User: The target is a bacterial protein containing an ABM domain. Where does this nanobody sit on it?
Target sequence: MIVRIVCMSFDEAHIDTFLRLFDSYKEQIRSFDGCLHLELLQQESTPSVFFTYSHWRDEAALENYRQSELFRKVWGETKKYFNRQPQAWSLKRHHCLP
Starting nanobody: QVQLVESGGGLVQPGGSLRLSCAASGSISKIEDMGWYRQAPGEQRESVASMASRGDPLYADSVKGRFTISRDNAKNTVALQMNSLKPEDTAVYYCHADIVIGDGWGTYWGQGTQVTVSS

Reply: It covers the target's helical surface from Glu63 to Tyr81 and the following loop, including Phe82, Gln85 and Pro86. Numbering is sequential along each chain, with no antibody scheme. All structures and outcomes here are computed predictions, not measurements. Each mutant is compared with the parent, the best design so far.

User: What happens with R54N in CDR2, plus H96E and T107K in CDR3?

Reply: The mutant is a predicted loss. Binder Arg54 hydrogen-bonds to target Asn64, whereas the shorter Asn bonds to Gln67. Glu96 replaces a hydrogen bond to target Lys79 with a salt bridge, but binder Asp33 loses its own. Lys107 adds contact with target Phe82 while placing a positive charge beside Lys79, which may be costly.

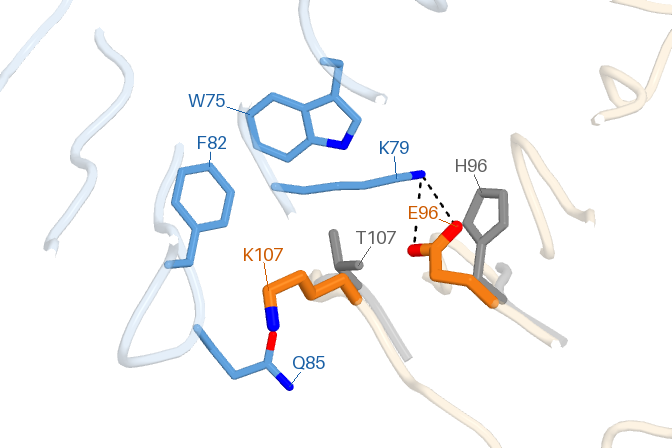
T107K and H96E near target Trp75, Lys79, Phe82 and Gln85, with old side chains gray, new ones orange and target residues blue. These views use one predicted model apiece and draw its polar contacts as dashes; the text goes by what most predictions agree on, which may be fewer bonds.

User: And E32Y in CDR1 with W105F in CDR3?

Reply: The calculation sees little difference, so the parent stays. Tyr32 trades a salt bridge to target Arg66 and a like-charge approach to Glu63 for hydrogen bonds to both. Binder Trp105 lies against target Trp75, Pro86 and Ala88, while Phe shifts toward Arg66 and Phe71, keeping Trp75. These exchanges may cancel.

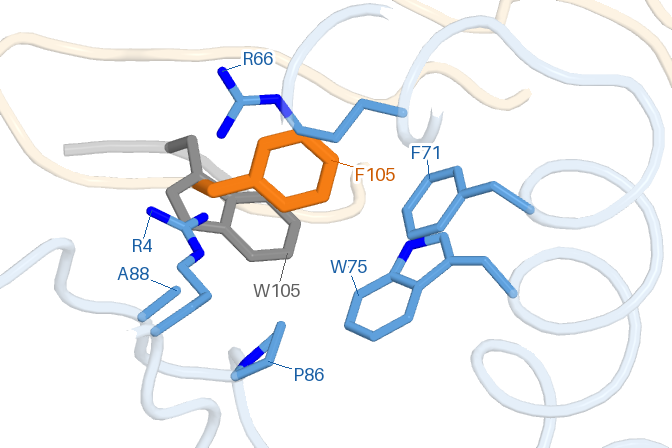
W105F among target Arg66, Phe71, Trp75, Pro86 and Ala88.

User: How about A52I in CDR2 and D98V in CDR3?

Reply: This mutant is far less likely to bind, by the model, and has no reliable placement. In the parent, Ala52 rests against target Arg72 and Asp98 pairs with target Lys79. Ile might crowd the first spot, and Val cannot form the salt bridge.

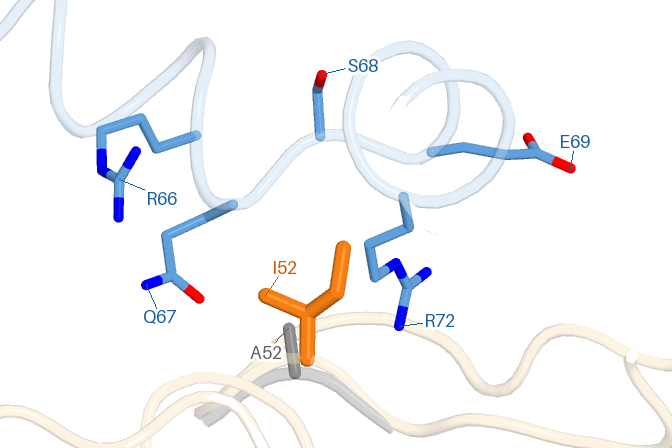
A52I, overlaid on the parent's pose, near target Gln67, Glu69 and Arg72.

User: What does T107V do alone?

Reply: It gives a predicted gain and becomes the parent. Like Thr, Val107 touches target Lys79 and bonds to Gln85 through its backbone, but it also meets Phe82 and Pro86. Replacing a hydroxyl with a methyl keeps the branched shape and probably suits those nonpolar neighbors.

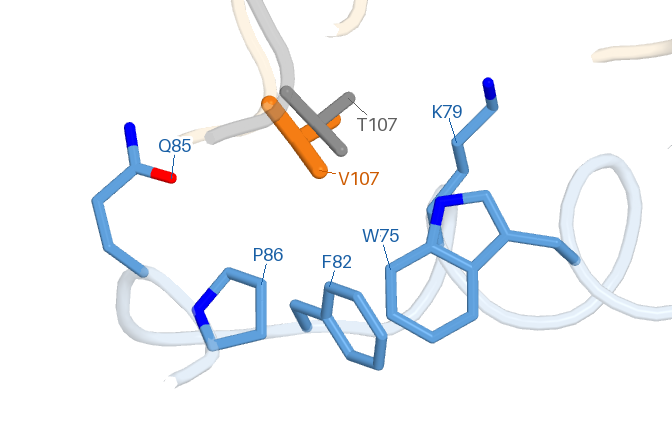
T107V beside target Trp75, Lys79, Phe82, Gln85 and Pro86.

User: What about D33E in CDR1 with L58Y in CDR2?

Reply: The pair is computed to be unfavorable. Glu33 keeps the salt bridge to target Lys79 and also touches Arg72. Binder Leu58 lies along target Glu69 and Arg72, but Tyr leaves both for Lys73. Losing that fit may contribute, though neither mutation is isolated.

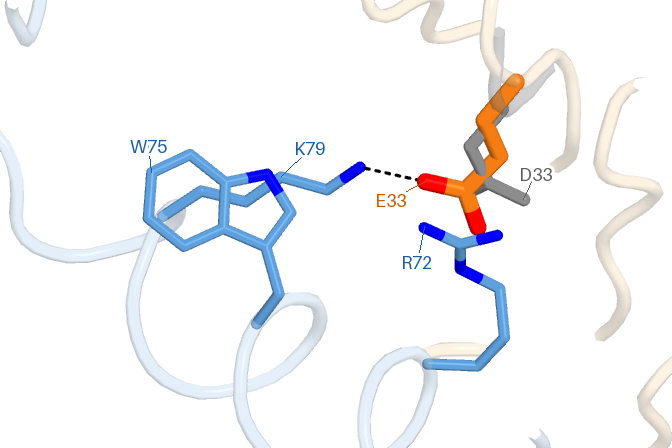
D33E near target Arg72, Trp75 and Lys79.

User: And D56H and L58I in CDR2, together with D98F?

Reply: They bring a large predicted loss, and the model cannot settle on a binding position. In the parent, the backbone of Asp56 bonds to target Arg72, Leu58 leans on that same arginine, and Asp98 engages target Trp75 and Lys79. Removing acids from this lysine- and arginine-rich surface is one plausible cause.

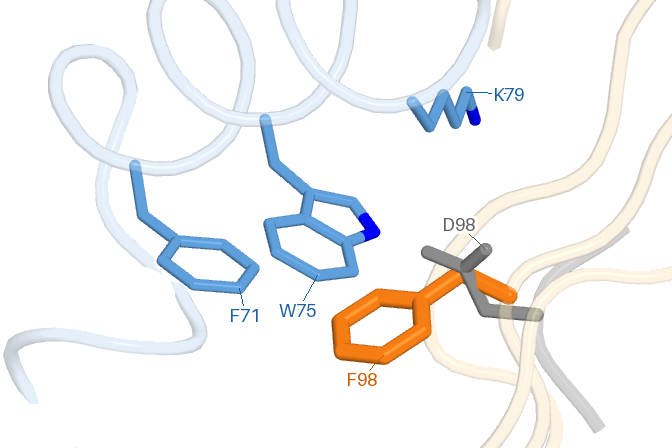
D98F with target Phe71, Trp75 and Lys79.

User: How do S50Q and S53G around CDR2 fare with Y108A in CDR3?

Reply: The calculation disfavors them. Gln50 only grazes target Arg72, as Ser does, along with Gly76. Gly53 and Ala108 give up light contacts with target Gln67 and Gln85. Binder Glu32 and Asp33 also lose their salt bridges to Arg66 and Lys79, so the cost may be indirect.

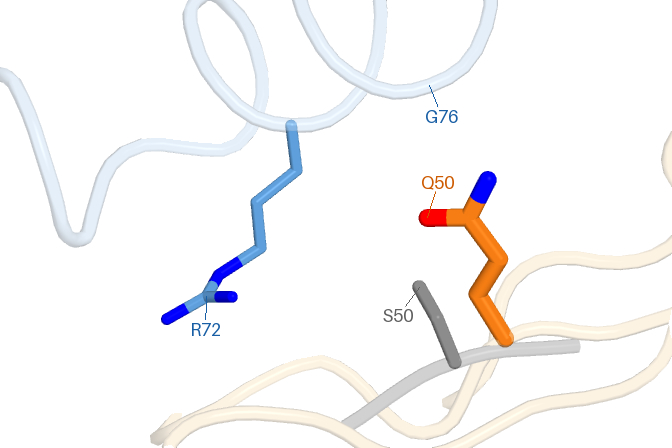
S50Q next to target Arg72 and Gly76.

User: What comes of K30R in CDR1, A52G in CDR2 and V100T in CDR3?

Reply: By the model, this mutant is more likely to bind, and all three mutations carry forward. Arg30 forms a salt bridge with target Glu63, which the parent's Lys only brushes. Gly52 eases off target Arg72, perhaps letting CDR2 settle, since binder Ser53 and Arg54 regain hydrogen bonds to Gln67 and Asn64. Position 100 has no lasting target contact either way. No mutation can take sole credit.

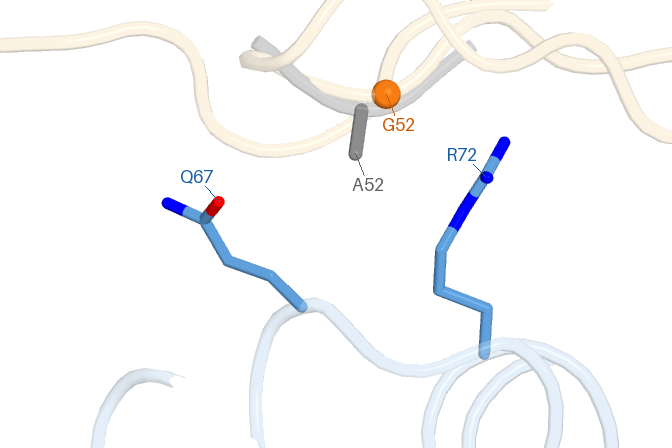
A52G near target Gln67 and Arg72.

User: And I99V in CDR3?

Reply: The prediction is essentially unchanged, and the parent is kept. Neither side chain steadily touches the target, which may be why trimming a carbon matters little. Binder Glu32 loses its salt bridge to target Arg66 without evident cost.

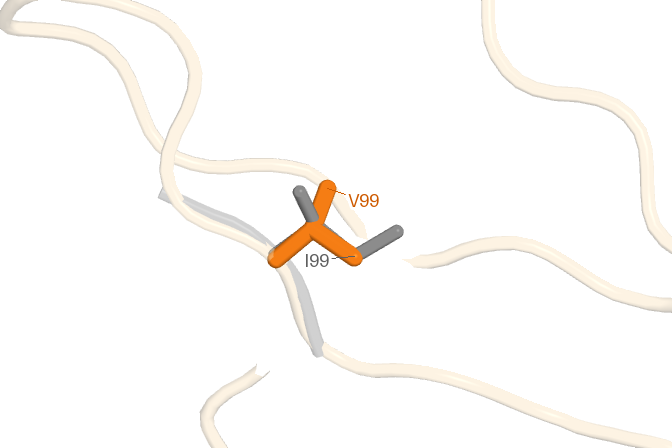
I99V, with no target residue close enough to draw.

User: What does L58Q do on its own?

Reply: It is a predicted loss. Binder Leu58 now spans target Glu69, Arg72 and Lys73. Gln adds a hydrogen bond to the Glu69 backbone but lets go of Lys73. The carbon stems of these charged residues seem to suit leucine better than a polar amide.

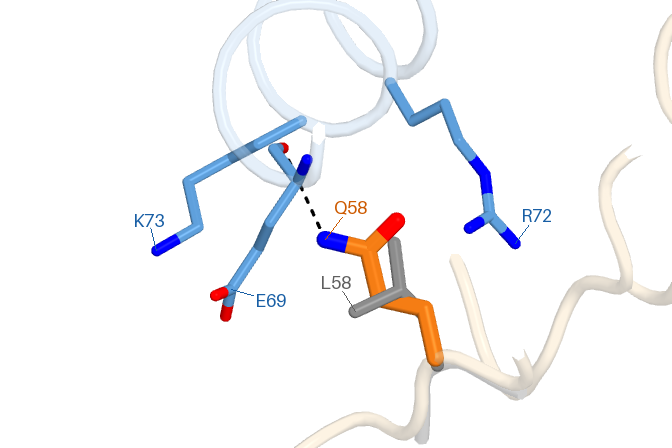
L58Q against target Glu69, Arg72 and Lys73.

User: What if S53Y is paired with W105F?

Reply: The calculation favors this mutant, making it the parent. Tyr53 gives up serine's hydrogen bond to target Gln67 and just skims it. Phe105 keeps target Trp75 and exchanges Ala88 for Pro86. The smaller ring may fit better there, but W105F brings no net change alongside E32Y, so its own contribution is uncertain.

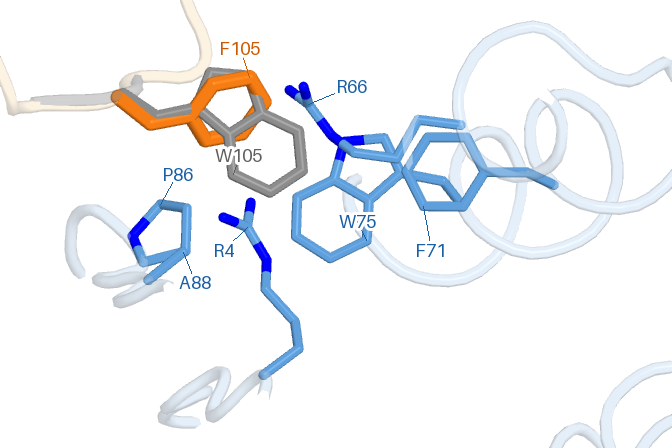
W105F with target Phe71, Trp75, Pro86 and Ala88.

User: How about S50Q, D98E and F105W?

Reply: Together they are computed to be strongly unfavorable. Gln50 keeps the backbone bond to target Arg72 but loses serine's side-chain bond. Glu98 retains target Trp75 and Lys79 and adds a salt bridge to Arg66, while Trp105 spreads to Val6, Gln87 and Ala88. However, binder Tyr37, Val107 and Trp109 lose contact with Gly76, Trp75 and Lys79, respectively. The larger side chains may push the surrounding interface apart.

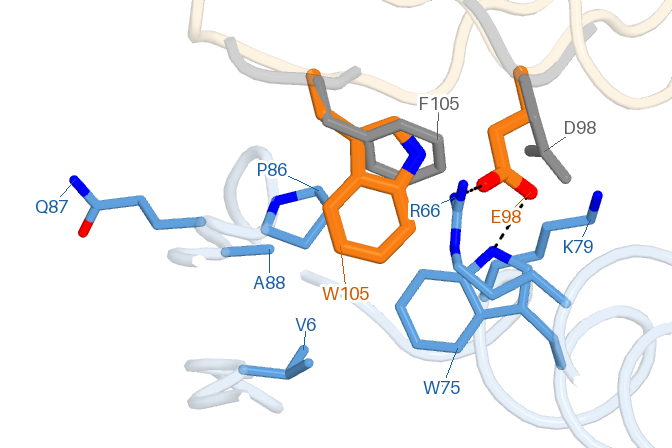
F105W and D98E near target Arg66, Trp75, Lys79, Pro86 and Ala88.

User: And R54Q with F105W and V107F?

Reply: This one is less likely to bind, by the model. Gln54 loses arginine's hold on target Asn64 and Gln67. Trp105 moves from target Pro86 toward Arg66 and Phe71. Phe107 leaves Trp75 and Lys79 and extends along the target loop to Arg84, suggesting it is too big for valine's niche, though any of these could contribute.

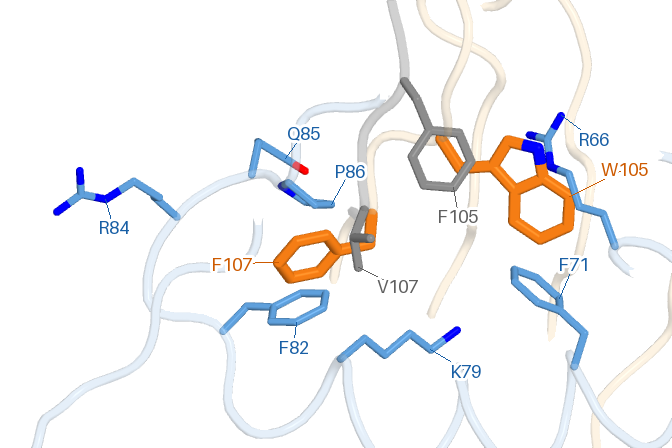
V107F and F105W near target Arg66, Phe71, Lys79, Phe82, Arg84 and Pro86.

User: What about Y108S alone?

Reply: It is disfavored by the calculation. Binder Tyr108 makes only glancing contact with target Gln85, and Ser has no steady contact. That hardly explains the result, so the ring may instead support the shape of CDR3.

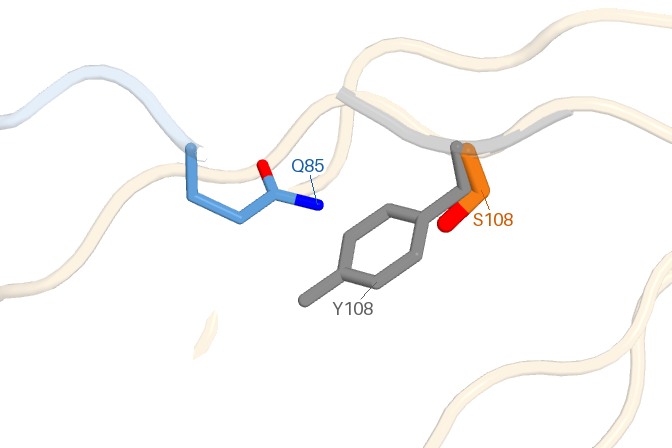
Y108S near target Gln85.

User: How does G52R fare with G106R in CDR3?

Reply: The result is a predicted loss. Arg52 fills out glycine's faint contact, meeting target Gln67 and Arg72, but puts like charges together. Arg106 makes fuller contact with target Gln85. Binder Arg30 loses its salt bridge to Glu63, and Asp33 switches from Arg72 to Lys79. Crowding and repulsion at Arg72 are plausible causes.

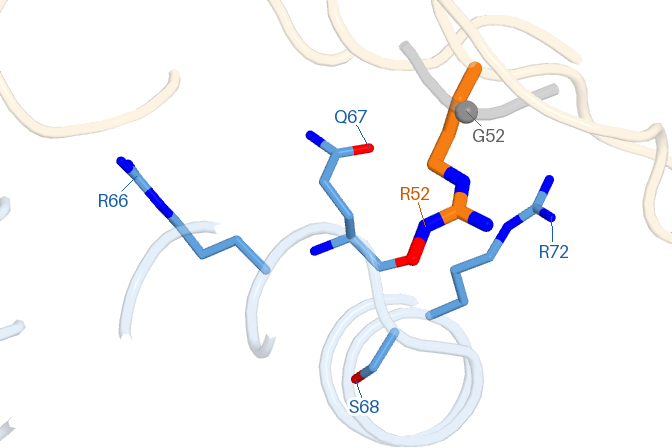
G52R beside target Arg66, Gln67, Ser68 and Arg72.

User: And L58W with D98E?

Reply: The model makes this mutant much less likely to bind. Trp58 hydrogen-bonds to target Glu69 but loses leucine's contact with Lys73. Glu98 keeps the bonds to target Trp75 and Lys79, yet its side chain now lies against Trp75 instead of Lys79, and binder Val107 loses Trp75. Both mutants containing D98E fare very poorly, hinting that length matters as well as charge.

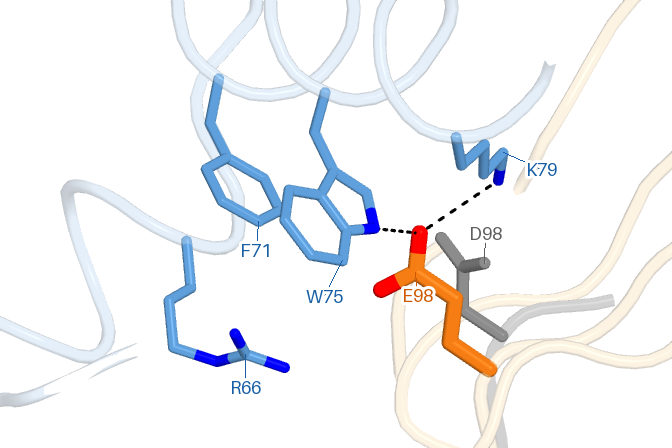
D98E among target Arg66, Phe71, Trp75 and Lys79.

User: What happens with G52P and F105K?

Reply: They are computed to be unfavorable. Pro52 sits more firmly against target Arg72 than Gly does, and should stiffen the loop. Lys105 keeps target Trp75 but trades Pro86 for Phe71 and approaches the positive Arg66, a likely mismatch. Binder Arg30 also loses its salt bridge to Glu63.

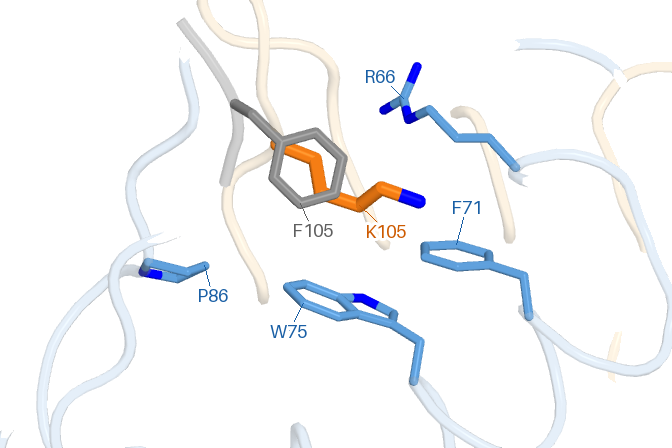
F105K near target Arg66, Phe71, Trp75 and Pro86.

User: What does D98F do by itself?

Reply: It causes a large predicted loss. Phe98 meets the rings of target Phe71 and Trp75, but forfeits aspartate's hydrogen bond to Trp75 and salt bridge to Lys79. Aromatic contact apparently cannot replace the fit of this short acid.

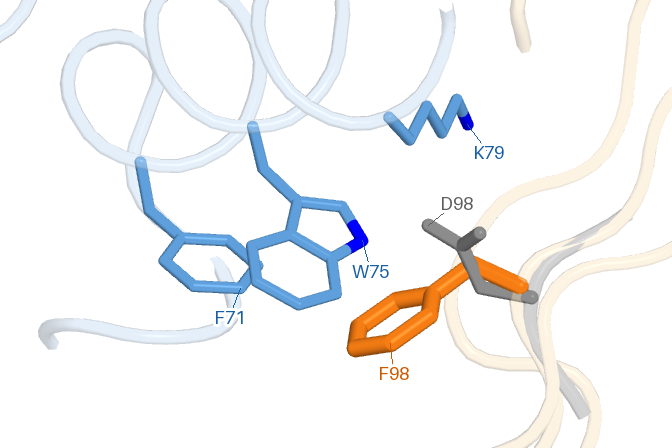
D98F against target Phe71 and Trp75, with Lys79 nearby.

User: Which design comes out best overall?

Reply: The one carrying K30R, A52G, S53Y, V100T, W105F and T107V. By the model, it is far more likely to bind than the starting nanobody, and its interface is predicted with confidence.
Final nanobody: QVQLVESGGGLVQPGGSLRLSCAASGSISRIEDMGWYRQAPGEQRESVASMGYRGDPLYADSVKGRFTISRDNAKNTVALQMNSLKPEDTAVYYCHADITIGDGFGVYWGQGTQVTVSS

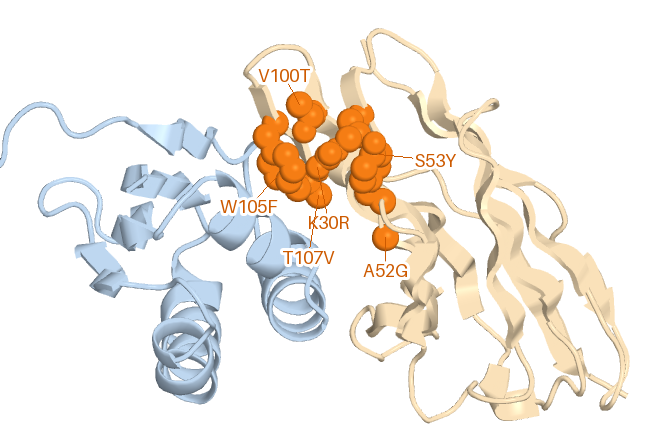
The final complex, with the target pale blue, the binder pale orange and side chains that differ from the start as orange spheres.

User: So what does this target want from a binder?

Reply: The predictions favor a close fit around target Arg72, Trp75 and Lys79. Single mutations support Asp at binder position 98, bridging Trp75 and Lys79; a compact nonpolar Val at 107, against Phe82 and Pro86; Leu at 58, across Glu69, Arg72 and Lys73; and Tyr at 108, for less obvious reasons.

Combined mutations suggest, less firmly, Arg30 facing target Glu63, Ser50 and a tiny residue at 52 beside Arg72, Arg54 reaching Asn64, and an aromatic Phe105 against Trp75 and Pro86. Binder framework residues Tyr37, Arg45 and Trp109 complete the interface around target Gly76, Lys79 and Lys80.

The calculations argue against replacing Asp98, even with Glu, and against bulk at 52, 58 or 107. Positive charge at 52, 105 or 107, close to the target's own arginines and lysine, also appears only in disfavored mutants. Extra contacts are not enough for a predicted gain when they displace those already holding the interface.